# Mutating a minibinder against a DUF1330 domain-containing protein

The target is a DUF1330 domain-containing protein.

Target sequence: MTVYTMAHIDVHDEEEYARYAELAGPAVKQYGGVFLARGGETVVMEGQARSRNVIIQWPDMDTAKAFYNGPEYQRALSHGLPAAKRDYLFVEGV

Starting binder: HHHHHGEPTEEEREENLEIAREIKRMVRAIMAQLEANDGLDEEEKQELLARARGALFQADIFEAQGGRDEELFEDLMEAAFELVEAFFALMNQ

In silico complex, binder last:
């Protein structure tokens, strides 16, 4: 069952977030994630949205979780959590 | 030599599709060896199996797109290379 990351992010420390991004991108790719959206323009049609939005495609939930809990992404996250407010979730596709 | 910005030629697409198929065969062989070895650290084994499933997934998407996504191809190549390195490191423990 294909799984998607949906991450919604407001960055408040651009330098520290850049360090996160430098480490996070390679970690996603190392675990086989495929970026479908990566901080492109967001147009709000209804409600509220954070300013940066990311969608990543994974082969299954176990792979997505292995990525998230793995040492590579966790190192990136040590920079990402202090630098931004984030909603980060995995959702099962069809 | 990888291709920056712009569409790959038909010949480049066919070559890269063949490489993707070879990568898939190699990744599947690694997965079989990991699954067959009961002596490996289970956490590391499962991590490498997850990365292997990821590489197969990247290859499948690349093939479904007709070999047009050069950035995805580079990601696949790097993931496969790193998987091979990690696999041999684990097998030498």
């Amino acid at each position: 069952m294909t799984v998607y990351t949906m991450a919604h992010i407001d960055v408040h420390d651009e330098e520290e977030y850049a360090r996160y991004a430098e480490l996070a991108g390679p970690a996603v790719k190392q675990y086989g994630g495929v970026f479908l959206a990566r901080g492109g323009e967001t147009v709000v049609m209804e409600g509220q949205a954070r300013s940066r939005n990311v969608i990543i495609q994974w082969p299954d939930m176990d792979t997505a979780k292995a990525f998230y809990n793995g040492p590579e992404y966790q190192r990136a996250l040590s920079h990402g959590l202090p630098a931004a407010k984030r909603d980060y979730l995995f959702v099962e596709g069809v | 030599h990888h291709h920056h910005h712009g569409e790959p030629t038909e010949e480049e697409r066919e070559e890269n599709l063949e490489i993707a198929r070879e990568i898939k065969r190699m990744v599947r062989a690694i997965m079989a060896q990991l699954e067959a070895n009961d002596g490996l650290d289970e956490e590391e084994k499962q991590e490498l199996l997850a990365r292997a499933r990821g590489a197969l997934f990247q290859a499948d998407i690349f093939e479904a797109q007709g070999g047009r996504d050069e950035e995805l191809f580079e990601d696949l190549m790097e993931a496969a290379f790193e998987l091979v390195e990690a696999f041999f490191a684990l097998m030498n423990q």

All structures and effects on binding described here are a prediction model's best guesses, and none has been measured.

1. The first trial, R13->A, leaves predicted binding essentially unchanged. Neither side chain makes a lasting contact with the target from this spot on the binder's first helix. Contacts elsewhere with target V34 and K29 drop out at no apparent cost, and the starting design remains the baseline.

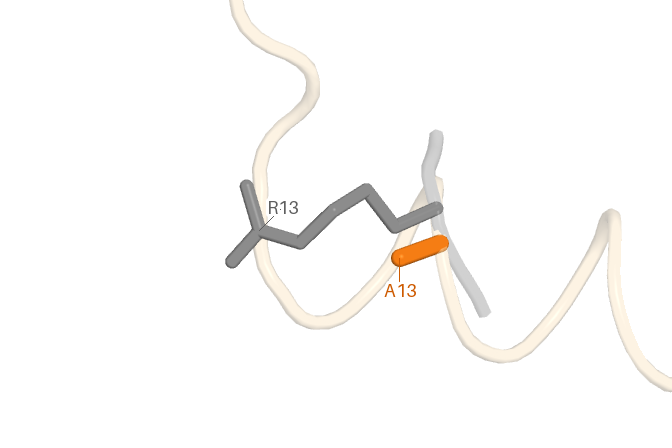
R13->A, with the old side chain gray and the new one orange; target residues, blue in these close-ups, are too distant to appear here. The close-ups each come from a single predicted structure, whose polar contacts are dashed; a bond that most other predictions lack is treated as absent in the text.

2. With E47->W in the second helix, predicted binding is improved. The glutamate hydrogen-bonds to target Y31 and rests against it, but also holds a negative charge near target E72. Tryptophan lies against target G70 and P71 instead, while binder A50 meets target Y31 and binder R51 forms a salt bridge with target E72. Relief of charge repulsion plausibly contributes to the gain, and this design becomes the baseline.

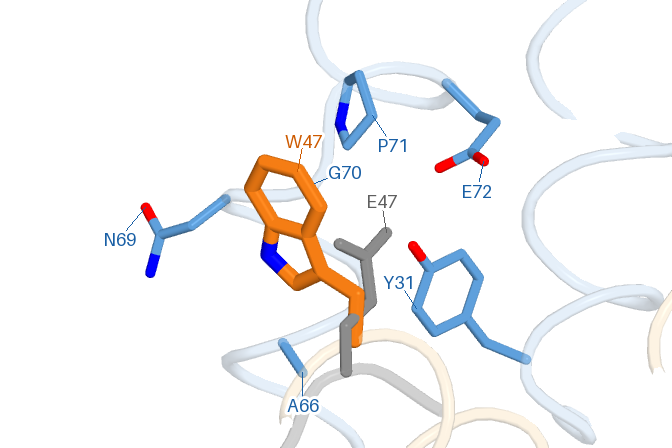
E47->W beside target Y31, G70, P71 and E72.

3. L72->M, in the third helix, reduces predicted binding. Both side chains only graze target V34, but binder Q58 loses its hydrogen bond to the backbone of target K29, and binder I61 loses its contact with target V34. The more flexible methionine may support these neighbors less well, so leucine stays.

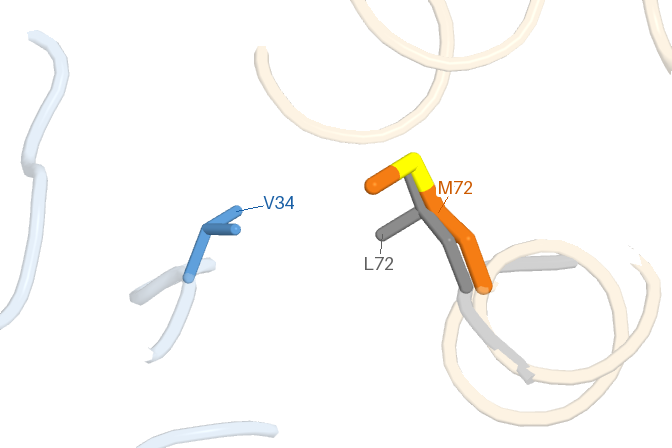
L72->M with target V34.

4. Making F57->H and E82->L together improves predicted binding. On the second helix, phenylalanine lies against target V34, Q57, W58 and P59; histidine keeps the last three and adds a hydrogen bond to the backbone of target Q57. On the third helix, leucine replaces glutamate's hydrogen bond to target Q30 with packing against the same residue. Binder A50 also loses touch with target Y31. This trial alone cannot divide the credit, and both mutations join the baseline.

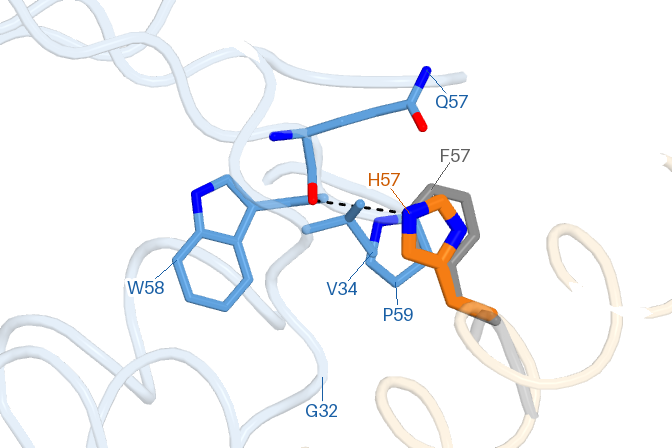
F57->H among target V34, Q57, W58 and P59.

5. Predicted binding is about the same after E14->A. Neither glutamate nor alanine engages the target steadily from this first-helix position, so the interface probably has little use for the charge. The baseline keeps E14.

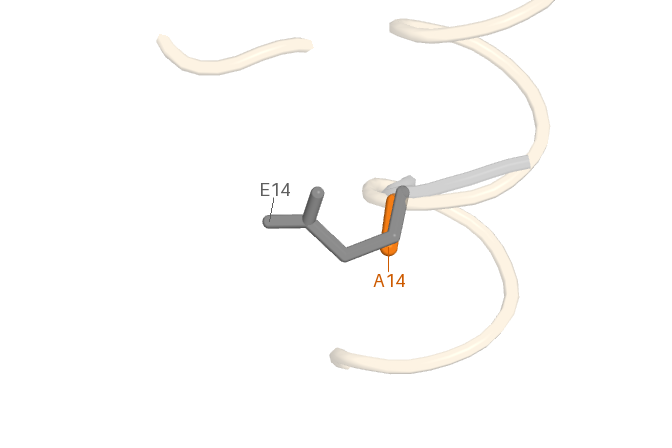
E14->A, with no target residue near enough to show.

6. The pair G54->Y and Q58->T, both in the second helix, greatly reduces predicted binding. In the baseline, the glycine sits just within reach of target Y31, G32, P59 and T63, while the glutamine hydrogen-bonds to the backbone of target K29 and leans on target G32. The variant cannot be placed reliably on the target, so its contacts are unknown. Tyrosine may be too large for the gap, or threonine too short for the hydrogen bond; neither is kept.

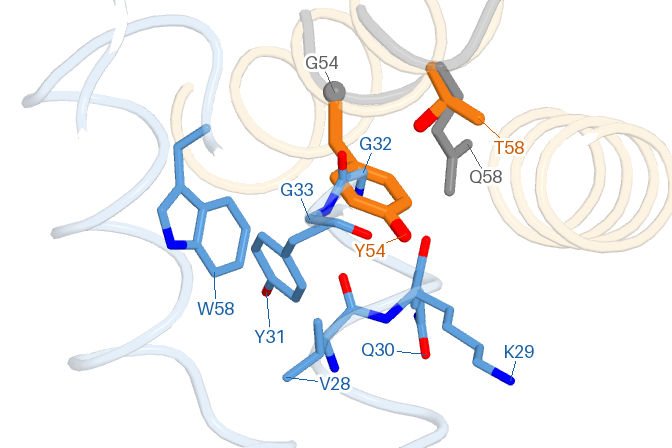
G54->Y and Q58->T laid onto the earlier design's pose, with target V28 through G33 and W58.

7. R25->K makes no appreciable difference to predicted binding. The swap preserves a positive charge on the first helix, where neither residue has a consistent partner on the target. The baseline stays as it is.

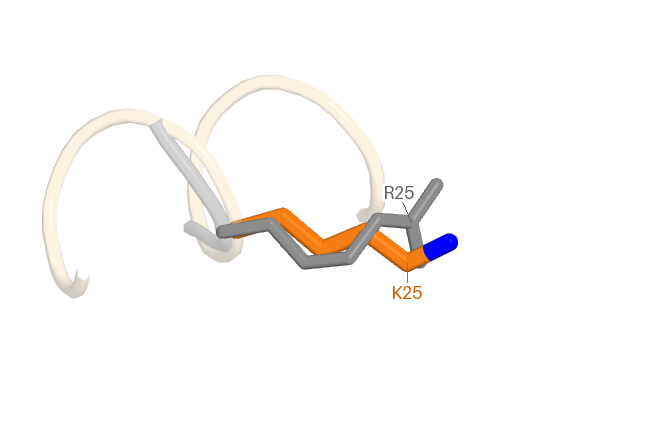
R25->K, with no target residue within drawing range.

8. W47->R improves predicted binding. Where tryptophan covers target G70 and P71, arginine lies along target Y31 and P71. Its long side chain can pack against both rings, and its positive charge probably suits the neighborhood of target E72, although no salt bridge between them appears. R47 is carried into the baseline.

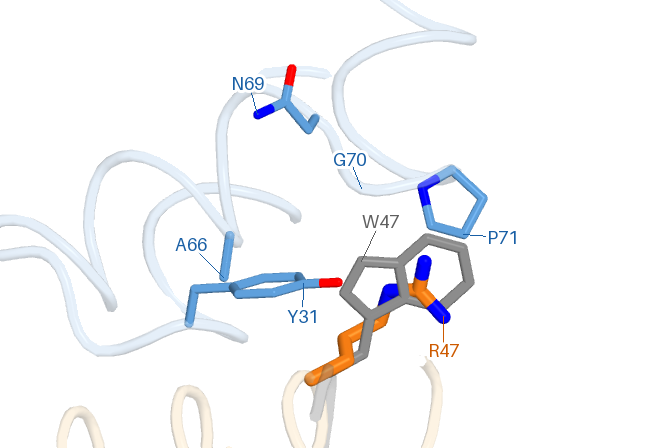
W47->R near target Y31, G70 and P71.

9. Trimming the second helix's I61->V leaves predicted binding much as it was. Isoleucine sits against target V34, whereas the shorter valine only brushes target V34 and Q57. Binder H57 gains a hydrogen bond to target Q57, which may offset the looser fit. The baseline retains isoleucine.

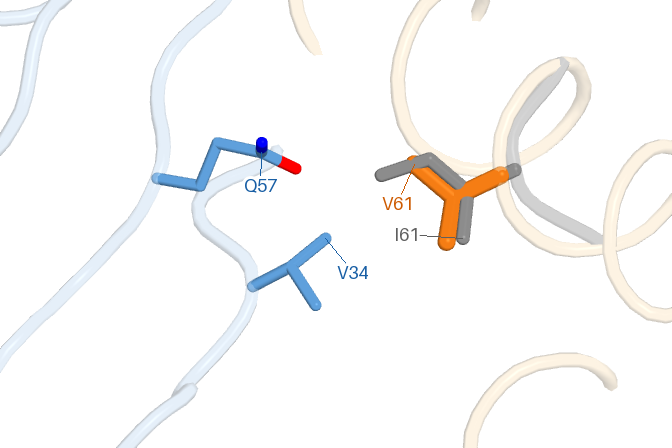
I61->V next to target V34 and Q57.

10. The reversal H57->F leaves predicted binding effectively unchanged. Phenylalanine gives up the hydrogen bond to the backbone of target Q57 but regains target V34, and both rings cover target Q57, W58 and P59. That even trade points to E82->L as the likely source of the gain in trial 4. Histidine stays in the baseline.

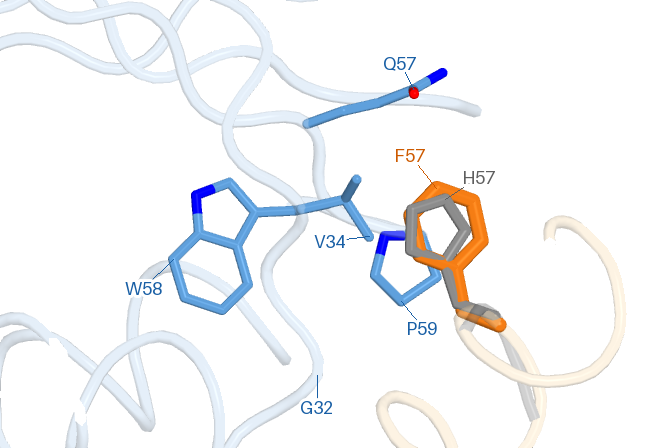
H57->F with target V34, Q57, W58 and P59.

11. Predicted binding is sharply reduced by Q58->R. Glutamine's hydrogen bond to the backbone of target K29 and its contact with target G32 give way to a hydrogen bond to the backbone of target G33. Binder H57 also loses its bond to the target backbone, and binder A79 comes away from target Q30. The longer arginine seems to disturb the fit of both helices, and it is dropped.

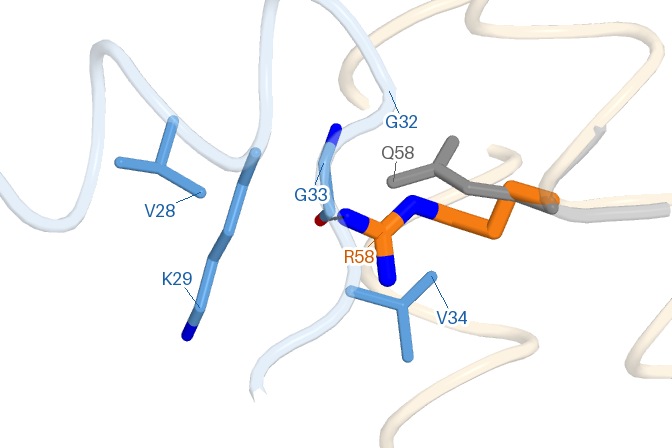
Q58->R beside target K29, G32, G33 and V34.

12. Combining Q58->W with L82->N strongly reduces predicted binding. Tryptophan spreads over target K29, G32 and V34 but lacks glutamine's hydrogen bond to the backbone, and asparagine fails to keep leucine's contact with target Q30. Binder H57 trades its backbone bond for another hydrogen bond to target Q57, and binder A79 loses target Q30. Either mutation could be responsible, and the baseline takes neither.

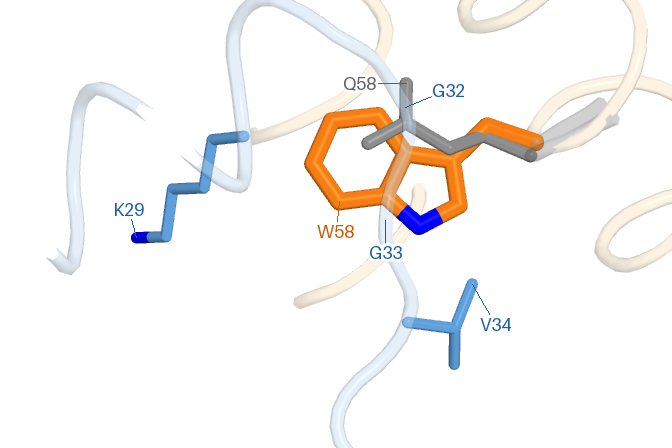
Q58->W with target K29, G32, G33 and V34.

13. With R47->E and A55->G, predicted binding is reduced. Glutamate hydrogen-bonds to target Y31 and still rests on it, but gives up target P71 and puts a negative charge back near target E72. At binder position 55, alanine and glycine both merely skim target G32. Repulsion would agree with trial 2, though glycine may also loosen the second helix, and the two effects cannot be separated here. The baseline stands.

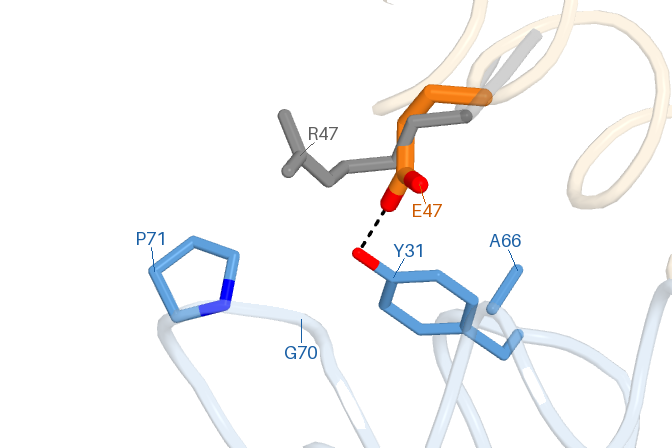
R47->E near target Y31, A66, G70 and P71.

14. A79->Q, in the third helix, reduces predicted binding by a wide margin. Alanine tucks against target Q30, while glutamine touches both target K29 and Q30 and hydrogen-bonds to their backbone. These added contacts do not explain the loss. Perhaps the larger side chain is hard to accommodate so close to the target; alanine stays.

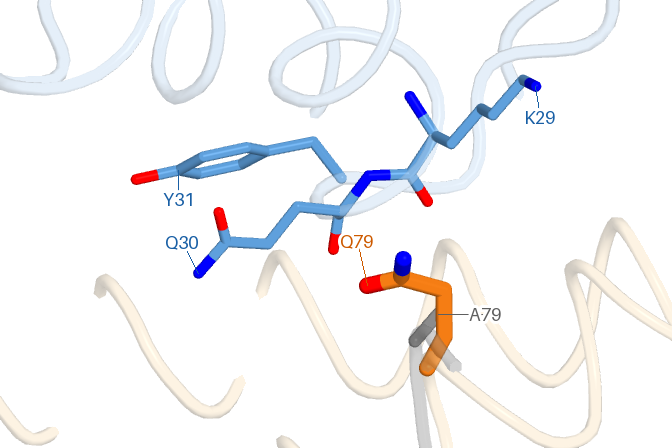
A79->Q alongside target K29, Q30 and Y31.

15. Reversing a third-helix charge with D75->R greatly reduces predicted binding. Aspartate forms a salt bridge with target K29; arginine still touches that lysine but now sets positive against positive. Binder H57 and Q58 lose their hydrogen bonds to the target backbone, and binder A79 loses target Q30. The salt bridge probably helps hold the wider interface in place, and the baseline keeps D75.

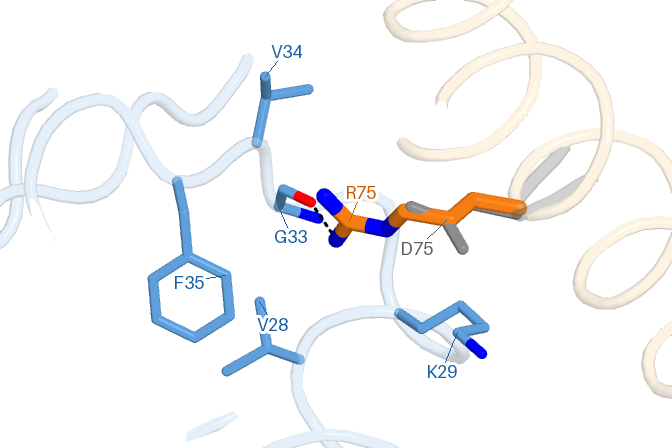
D75->R with target V28, K29, G33, V34 and F35.

16. After R53->Y and Q58->H, predicted binding is heavily reduced. From the second helix, arginine makes a salt bridge with target D60 and a hydrogen bond to target T63, whereas tyrosine has only glancing contact with these and target P59. Histidine preserves glutamine's contacts with target K29 and G32. That makes the lost arginine the likelier cause, though neither mutation is tested alone. Both are discarded.

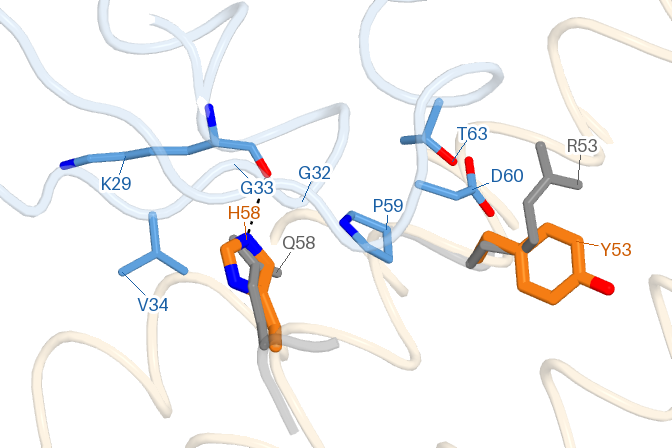
R53->Y and Q58->H with target K29, G32, P59, D60 and T63.

17. L82->F reduces predicted binding. Leucine rests against target Q30, but phenylalanine finds no stable contact, and binder A79 loses its hold on Q30 too. A rigid ring apparently fits this spot less well, suggesting that being hydrophobic is not enough. Leucine stays.

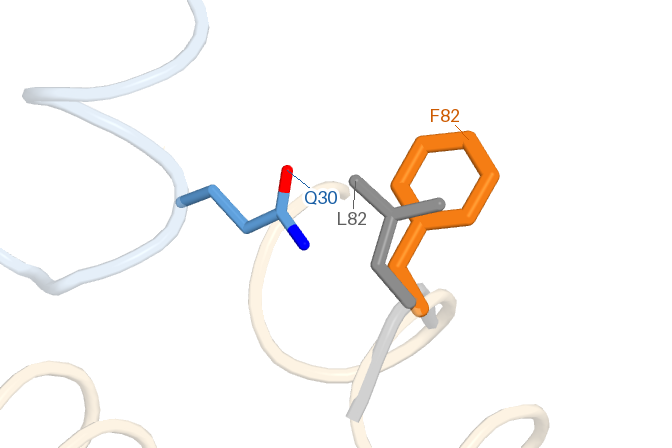
L82->F beside target Q30.

The best design is the baseline set in trial 8, which differs from the start by E47->R, F57->H and E82->L. Its predicted binding is greatly improved over the starting design, and its interface is modelled with confidence.

Final binder: HHHHHGEPTEEEREENLEIAREIKRMVRAIMAQLEANDGLDEEEKQRLLARARGALHQADIFEAQGGRDEELFEDLMEAAFLLVEAFFALMNQ

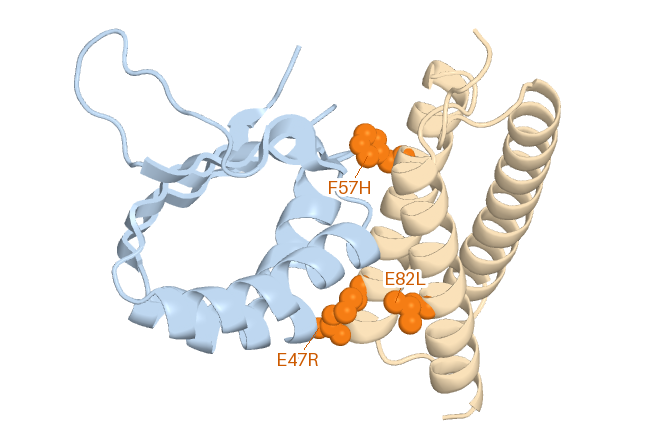
The final complex, with the target pale blue, the binder pale orange and the side chains that differ from the start as orange spheres.

The predictions favor a binder whose second and third helices fit closely around target K29 through V34. Glutamine at binder position 58 reaches the target backbone there, and every variant that replaces it fares much worse, although only arginine is tested alone. Complementary charges flank it, with binder D75 and E71 facing target K29 and binder R53 facing target D60. At binder position 47, near target Y31, P71 and E72, arginine is preferred to tryptophan, and tryptophan to glutamate.

For packing, the predictions accept histidine or phenylalanine at binder position 57 and isoleucine or valine at 61. They favor leucine at 72, and a small alanine at 79 with a leucine at 82 against target Q30. The first-helix mutations tried make little difference. The things to avoid are like charges near target K29 or E72, a larger side chain at binder position 79, phenylalanine at 82 and, more tentatively, bulk in place of binder G54.